Recognition of an ASCH domain protein by an antibody Fv

A surface that mixes lysine and arginine with nonpolar side chains and exposed backbone poses a difficult chemical problem. Its partner must cover the nonpolar parts while replacing the hydrogen bonds that the polar parts would otherwise make with water. The surface in this case belonged to an ASCH domain-containing protein from the TACK group of archaea, and the partner was an antibody Fv.

Target sequence: MPTFLAKKEVFIWLMQGKKTIDVRKGNPQRGGTIQFICGPHRLLLRVVETQSGRLSDVIRPDNFRQVIPSATSVDDAVAYLRRIYGVYDGVFTAYTVAP

Starting heavy and light chains: VH: QVQLVQSGAEVKKPGASVKVSCKASGYTFTDYNISWVRQAPGQGLEWMGVIDSVDTTSYAQKLQGRVTMTTDTSTSTAYMELRSLRSDDTAVYYCARLRNSAADVWGQGTTVTVSS VL: DIQMTQSPSSLSASVGDRVTITCRASEDIDNFLSWYQQKPGKAPKLLIYAASTLQTGVPSRFSGSGSGTDFTLTISSLQPEDFATYYCQQFLPPFTFGQGTKLEIK

Predicted starting complex, target first:
Amino acid sequence: MPTFLAKKEVFIWLMQGKKTIDVRKGNPQRGGTIQFICGPHRLLLRVVETQSGRLSDVIRPDNFRQVIPSATSVDDAVAYLRRIYGVYDGVFTAYTVAP
Amino acid sequence: QVQLVQSGAEVKKPGASVKVSCKASGYTFTDYNISWVRQAPGQGLEWMGVIDSVDTTSYAQKLQGRVTMTTDTSTSTAYMELRSLRSDDTAVYYCARLRNSAADVWGQGTTVTVSS
Amino acid sequence: DIQMTQSPSSLSASVGDRVTITCRASEDIDNFLSWYQQKPGKAPKLLIYAASTLQTGVPSRFSGSGSGTDFTLTISSLQPEDFATYYCQQFLPPFTFGQGTKLEIK
């Protein structure tokens, strides 16, 4: 089971079901469930599917709001993740998650 | 070879701070979280906190406000700083890589002695 | 915080004995439990993860079982190198350890 730390805003989006796709650096970690952690709080979500590629491959016009609910465009969602991940230009994995 | 190498032993006075480093090699540092664990002399293991490669943290409640964990991904190094040291902070401090919801690789430990 | 209670706190046994150590969680942790061995002056070593999965390189005489709240580490035939302190750890935050079980030579 992967354990992913989340900042407060992201954790709230996951709890609300507004964010259903979580994008992380690296190749897919194995497991049918992800544990998300924010401080003392935890949330378990089931992995529905994974997709890996460059950041521009995994965030698309049809999914950017499920990745970053506050985004108004693909560019907004990418910019949000760049503030977190910086200039890393390797593999990202998108985890589609559900309760 | 997956390896975590920690900084050397420290002797501190009460009220001081300590910062322990943990350098990773043999794996992609950004793929896994780092946990910090301490062990007072003759005592069991105590979890301190966990950090990812973008400095998102979760700390043990007992240490909240006194501990800061950071990483430097350019050097594949994690850091743990404990402030306002007390004599009961005397312990061996370990870093460990988290994989498969377990601490599968451990540093050699860093002895921190707090004495007046 | 989830409390992890190990039993016994210490135990004396002979080479060749079958040894069991238990760990009880104060709430359901599914299978998010690991077992570690620690020898004096050394870092802990992972033995078992996900309650029952043997870590690579760990001898097959070690096994783990349980889910929910009750977990067991078993050593089927004790060897001289198995005299150590054993810890469980649960992996729902905060990632608390049991207090340890010291296994001594009889």

All structures here were computed, and every effect comes from a computed assessment of the interface rather than a measurement. Residues are numbered sequentially along each chain, not by an antibody convention. Each round altered the parent, meaning the best design up to that point.

In the starting model, the heavy chain's second loop, CDR-H2, lay against target Leu5, Ile84 and Tyr85 and formed hydrogen bonds to target Lys7 and Gly39. The light chain's CDR-L3 met target Gln35, Ile37 and Arg42, while light Phe32 rested on target Met1.

Round 1. Changing heavy Val54 to Asp was predicted to destabilize the complex severely. This CDR-H2 valine had rested against target Ile84 and Tyr85, and the variant could not be placed on the target with confidence. A carboxylate is costly to strip of water beside nonpolar groups, but without a reliable structure the cause remained open. The starting design stayed as the parent.

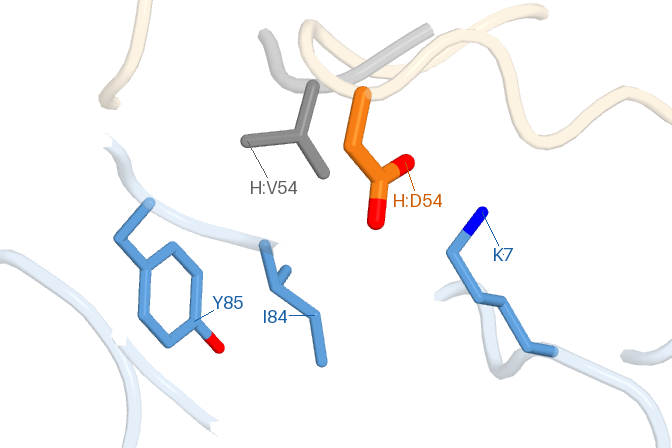
Heavy Val54 to Asp near target Lys7, Ile84 and Tyr85, with the old side chain in gray, the new one in orange and target residues in blue. These views use one predicted model apiece and draw its polar contacts as dashes; a bond that most other predictions lack is treated as absent in the text.

Round 2. Heavy Arg99 to Lys left predicted binding essentially unchanged. Neither side chain at this CDR-H3 position made a lasting contact with the target, and both carried a positive charge, so the interface presumably had little to respond to. The arginine was kept.

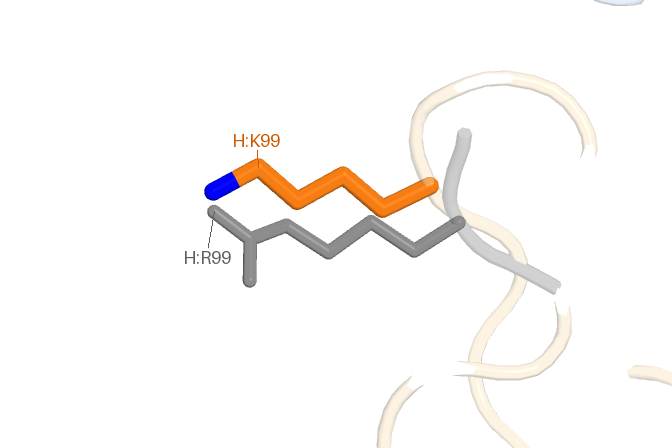
Heavy Arg99 to Lys, with no target residue near enough to be drawn.

Round 3. Heavy Asp52 to Glu, combined with light Phe95 to Ile, was predicted to impair binding greatly. In the parent, the CDR-H2 aspartate touched target Leu5 and the CDR-L3 phenylalanine touched target Ile37. The variant had no dependable binding geometry. The longer acid might have crowded its site, or the isoleucine might have failed to fill the space of the ring, but the two effects could not be separated. Both changes were dropped.

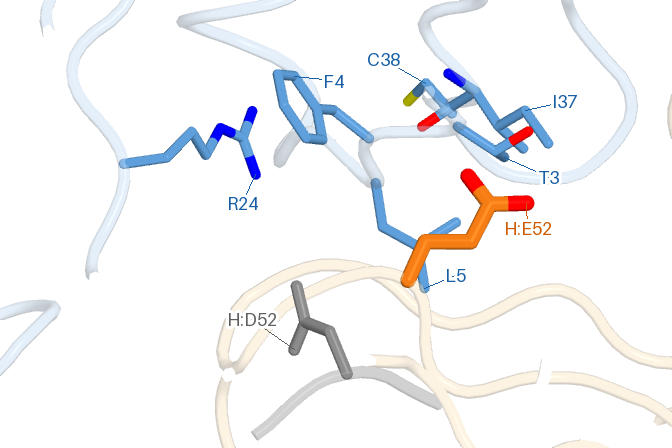
Heavy Asp52 to Glu, laid onto the parent's pose, near target Thr3, Leu5, Arg24 and Ile37.

Round 4. Heavy Val54 to Asp, heavy Asn100 to Asp and light Phe32 to Tyr were together predicted to stabilize the complex greatly. Heavy Asp54 kept the valine's contacts with target Ile84 and Tyr85 and added a salt bridge to target Lys25, which also gained a hydrogen bond from heavy Ser53. Heavy Asp100 grazed target Met1 and Arg30, where the asparagine had made no steady contact, and light Tyr32 lay on target Met1 as the phenylalanine had. Added negative charge plausibly suited these basic neighbors. Yet Asp54 alone had fared badly in round 1, so any benefit from it apparently depended on one or both companions, in a way the contacts did not explain. The variant became the parent with all three changes.

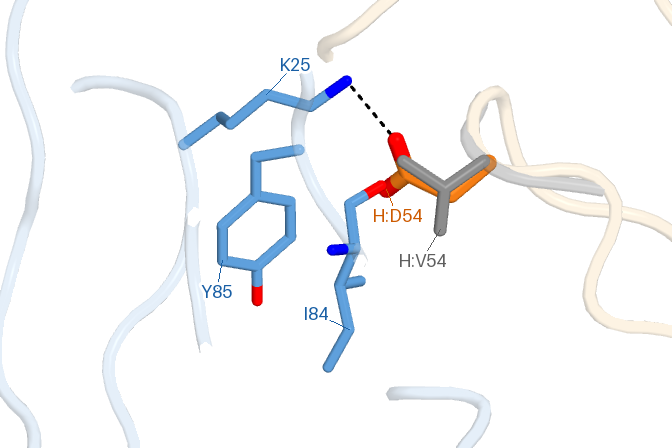
Heavy Val54 to Asp beside target Lys25, Ile84 and Tyr85.

Round 5. A loss of binding was predicted for heavy Asp54 to Thr together with light Phe91 to Leu. The threonine still touched target Ile84 but not Tyr85, and target Lys25 lost both its salt bridge and its hydrogen bond from heavy Ser53. A new hydrogen bond from heavy Ser101 to target Thr3 did not make up the difference. Light Leu91 preserved the backbone hydrogen bond to target Gln35. The lost pairing with the lysine was therefore the likelier cause, though it was not tested alone. The parent was retained.

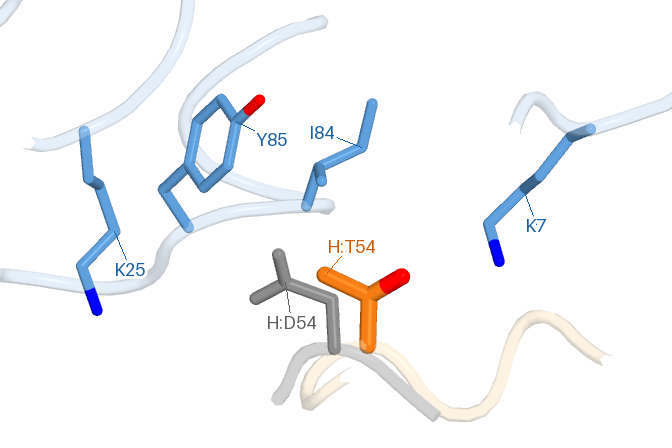
Heavy Asp54 to Thr among target Lys7, Lys25, Ile84 and Tyr85.

Round 6. Light Phe91 to Trp and light Leu92 to Ile, made together in CDR-L3, had no appreciable effect on the predicted stability of the complex. Residue 91 again bonded to target Gln35 through its backbone, which may explain why a larger ring was tolerated. The isoleucine leaned on target Arg42 as the leucine had. The salt bridge between light Glu27 and that arginine disappeared with no evident net cost. Neither change was adopted.

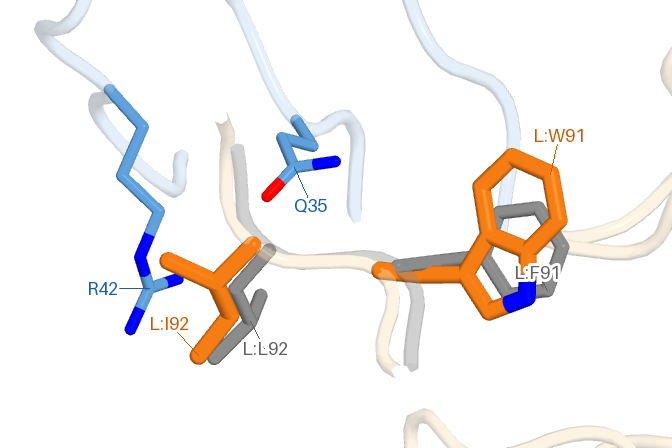
Light Leu92 to Ile and light Phe91 to Trp, shown with target Gln35 and Arg42.

Round 7. Pairing heavy Ile51 to Asp with light Pro93 to Gly was predicted to destabilize the complex sharply. The CDR-H2 isoleucine had only brushed target Leu5, whereas the CDR-L3 proline had pressed against target Ile37 and Arg42. No reliable arrangement emerged for the variant. Glycine would remove that nonpolar surface and loosen the loop, and a charge at position 51, which usually faces into the antibody, could disturb the fold. Either might have sufficed, and both were discarded.

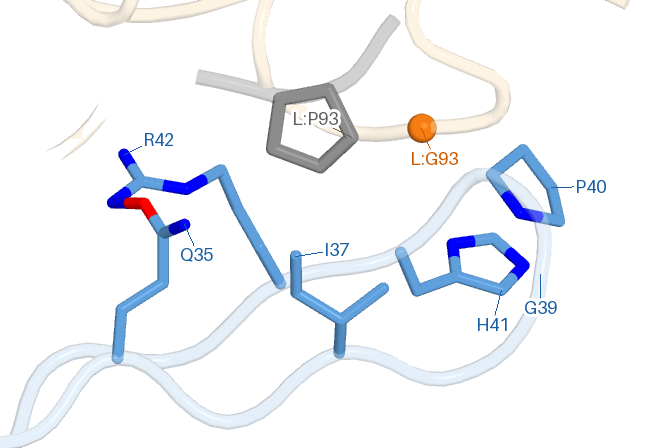
Light Pro93 to Gly, facing target Gln35, Ile37, Pro40 and Arg42.

Round 8. On its own, light Phe95 to Val was predicted to impair binding severely. The ring had lain against target Ile37, and with valine the model no longer settled on a convincing complex. Since valine is also nonpolar, hydrophobicity alone appeared insufficient, and the size or flat shape of the ring probably mattered. The phenylalanine stayed.

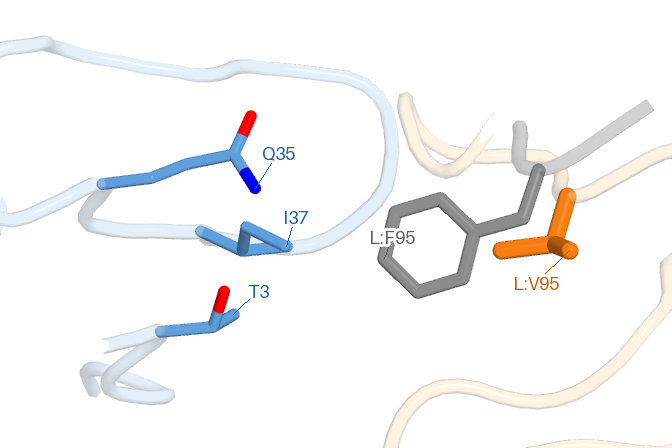
Light Phe95 to Val near target Thr3, Gln35 and Ile37.

Round 9. Light Tyr32 to Met with light Phe95 to Tyr brought a large predicted loss of stability. The parent's rings had covered target Met1 and Ile37, respectively, and the variant's position on the target was uncertain. Tyrosine at 95 kept the ring but added a hydroxyl that may have lacked room or a partner. Losing the ring at 32, in CDR-L1, could also have been responsible. The parent stood.

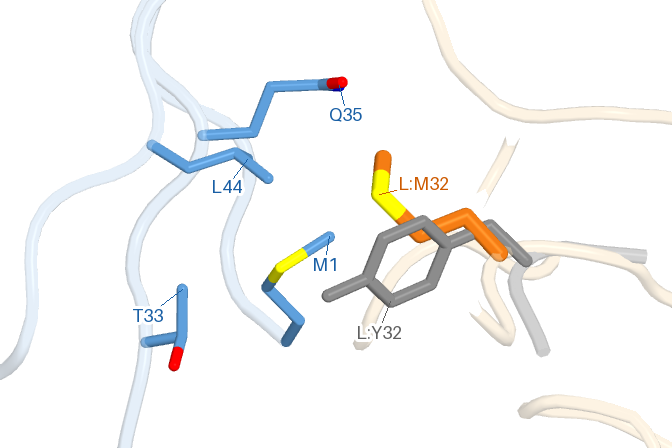
Light Tyr32 to Met, shown with target Met1, Thr33, Gln35 and Leu44.

Round 10. The single change of light Phe95 to Gln was predicted to weaken binding drastically. No trustworthy structure was obtained, but a flexible polar amide would be a poor substitute for a phenyl ring beside target Ile37. Taken with the other replacements here, the result suggested a closely fitted nonpolar space, and phenylalanine was again retained.

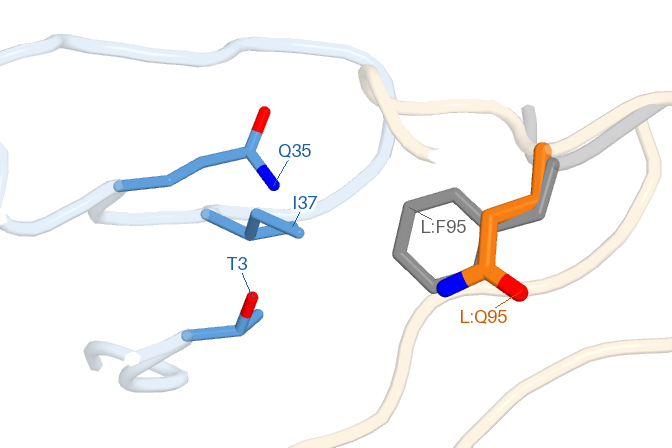
Light Phe95 to Gln, laid onto the parent's pose, near target Thr3, Gln35 and Ile37.

Round 11. When heavy Asp52 to Leu was joined by light Leu92 to Trp, the complex was predicted to be far less stable. The original residues had touched target Leu5 and Arg42, respectively, and the variant could not be confidently positioned. Tryptophan may have been too bulky where leucine and isoleucine had fitted, or the aspartate may have helped to shape CDR-H2. Asp52 was never changed alone, so its importance remained unproven. Neither change was kept.

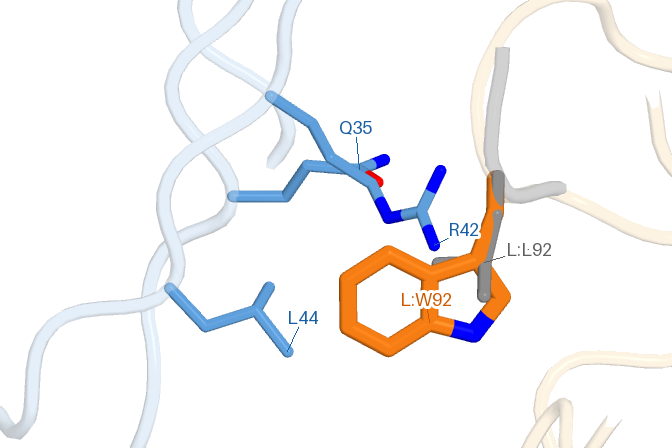
Light Leu92 to Trp, laid onto the parent's pose, beside target Gln35, Arg42 and Leu44.

Round 12. Heavy Thr30 to Asp and light Pro93 to Phe were jointly predicted to improve binding greatly. In CDR-H1, the threonine had scarcely reached target Lys25 and Tyr88, whereas the aspartate lay against both and formed a salt bridge with the lysine. Light Phe93 kept the proline's contacts with target Ile37 and Arg42, extended to target Pro40, and made backbone hydrogen bonds to target Gln35 and Arg42. Replacing proline frees a backbone NH, and the larger ring offers more nonpolar surface, both of which may have helped.

The interface also shifted. Light Leu92 reached target Leu44 and light Phe95 reached target Thr3, while heavy Asp52, Thr56 and Ser58 lost close packing with target Leu5, Ala6 and Gly39, respectively. The gain could not be assigned to either change alone, and both passed into the new parent.

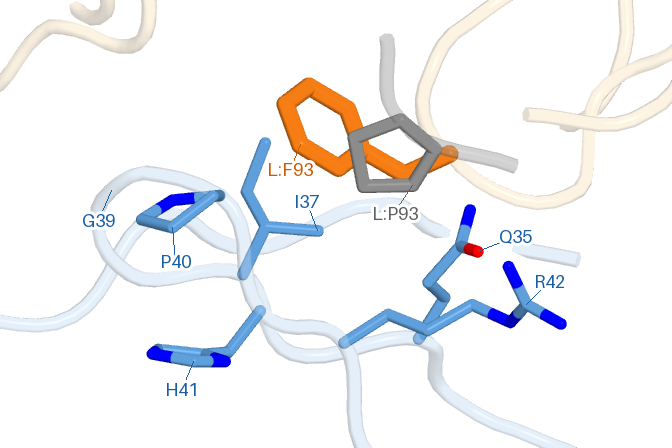
Light Pro93 to Phe among target Gln35, Ile37, Pro40 and Arg42.

Round 13. Lengthening heavy Asp31 to Glu was predicted to stabilize the complex. Both residues at this CDR-H1 position touched target Gly26 and used their backbone to bond to target Gln29, so local contacts did not explain the gain. Elsewhere, heavy Asp100 formed a salt bridge with target Arg30, and light Phe95 lost touch with target Thr3. A small resettling of the Fv may have favored that ion pair. This variant became the parent.

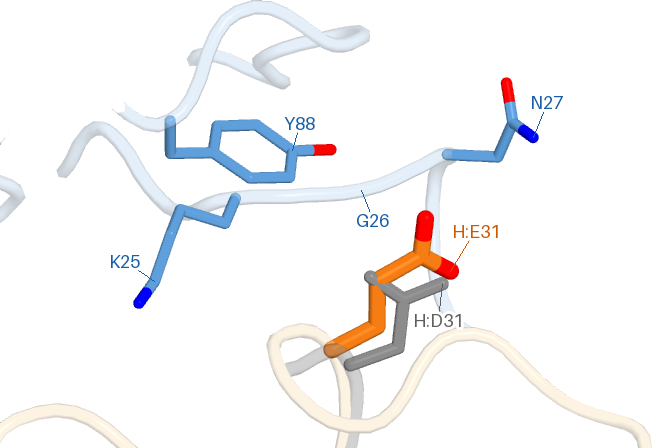
Heavy Asp31 to Glu near target Lys25, Gly26, Asn27 and Tyr88.

Round 14. Predicted binding was about the same after heavy Asp30 was changed to Glu. The glutamate still lay against target Lys25 and Tyr88 but lacked the salt bridge. That particular bond thus seemed dispensable, perhaps because the charge stayed nearby and heavy Asp54 still paired with the lysine. The aspartate was kept.

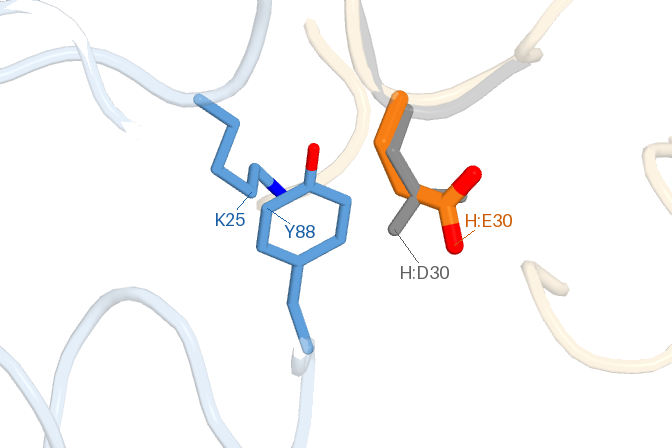
Heavy Asp30 to Glu beside target Lys25 and Tyr88.

Round 15. Heavy Asp30 to Gly, heavy Tyr32 to Lys and light Tyr32 to Arg were collectively predicted to impair binding. The glycine gave up the salt bridge and the contact with target Tyr88, only skimming target Lys25. Heavy Lys32 lost the tyrosine's contact with target Gln29, although light Arg32 still rested on target Met1. Heavy Thr28 and Glu31 took up contact with target Tyr88, and Glu31 also with target Lys25, but Glu31 lost its hydrogen bond to target Gln29. Heavy Asp54 lost both its salt bridge and its contact with target Tyr85. All three changes made the Fv more positive, which probably suited this basic site poorly, though none was isolated. They were not carried forward.

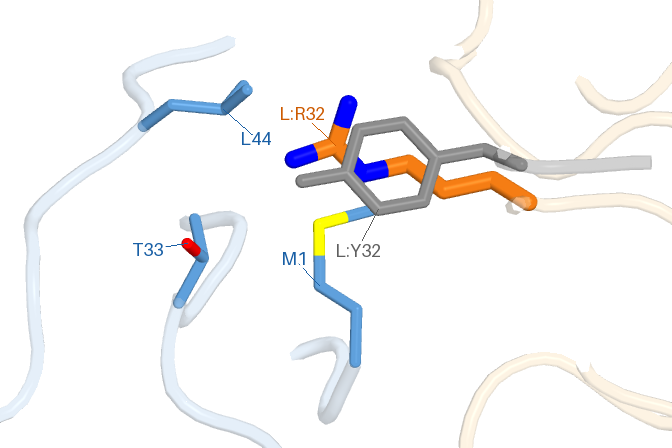
Light Tyr32 to Arg near target Met1, Thr33 and Leu44.

The best design overall was that of round 13, which was predicted to bind far better than the starting Fv. It carried heavy Asp30, Glu31, Asp54 and Asp100, with light Tyr32 and Phe93, and its interface was modelled with confidence.

Final heavy and light chains: VH: QVQLVQSGAEVKKPGASVKVSCKASGYTFDEYNISWVRQAPGQGLEWMGVIDSDDTTSYAQKLQGRVTMTTDTSTSTAYMELRSLRSDDTAVYYCARLRDSAADVWGQGTTVTVSS VL: DIQMTQSPSSLSASVGDRVTITCRASEDIDNYLSWYQQKPGKAPKLLIYAASTLQTGVPSRFSGSGSGTDFTLTISSLQPEDFATYYCQQFLFPFTFGQGTKLEIK

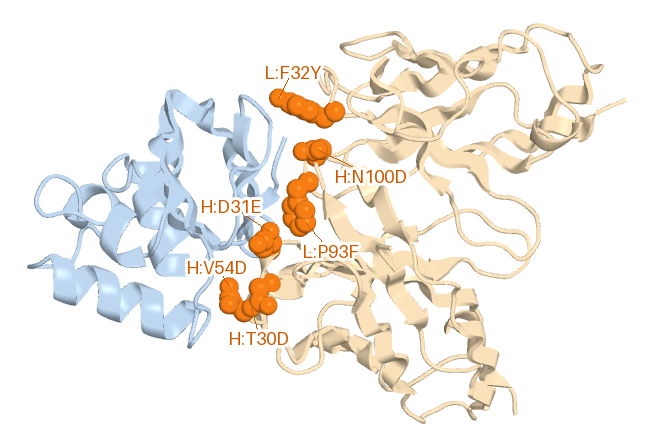
The whole final complex, with the target in pale blue, the Fv in pale orange and side chains that differ from the start as orange spheres.

For this target, the predictions favored acidic heavy-chain loops facing the basic side chains. Target Lys25 was met by heavy Asp54 and Ser53 and by an acid at heavy 30, where Asp and Glu served about equally. Target Arg30 was met by heavy Asp100 and by Tyr49 of the light framework, and Glu was preferred to Asp at heavy 31. Asp54 was favored only in company, having been strongly disfavored alone.

On the light chain, the predictions favored Phe93 over the patch formed by target Ile37, Pro40 and Arg42, Leu or a similar aliphatic residue at 92, and an aromatic ring at 32 against target Met1. Light 91 bonded to target Gln35 through its backbone and appeared more tolerant. Light Phe95 had the clearest case for being left alone, since every variant replacing it was predicted to bind far worse, even though it made no steady target contact in the final model.

The predictions argued against smaller or polar residues at light 95. On the weaker evidence of combined changes, they also argued against added positive charge, glycine at light 93, tryptophan at light 92, and disturbing heavy Ile51 or Asp52.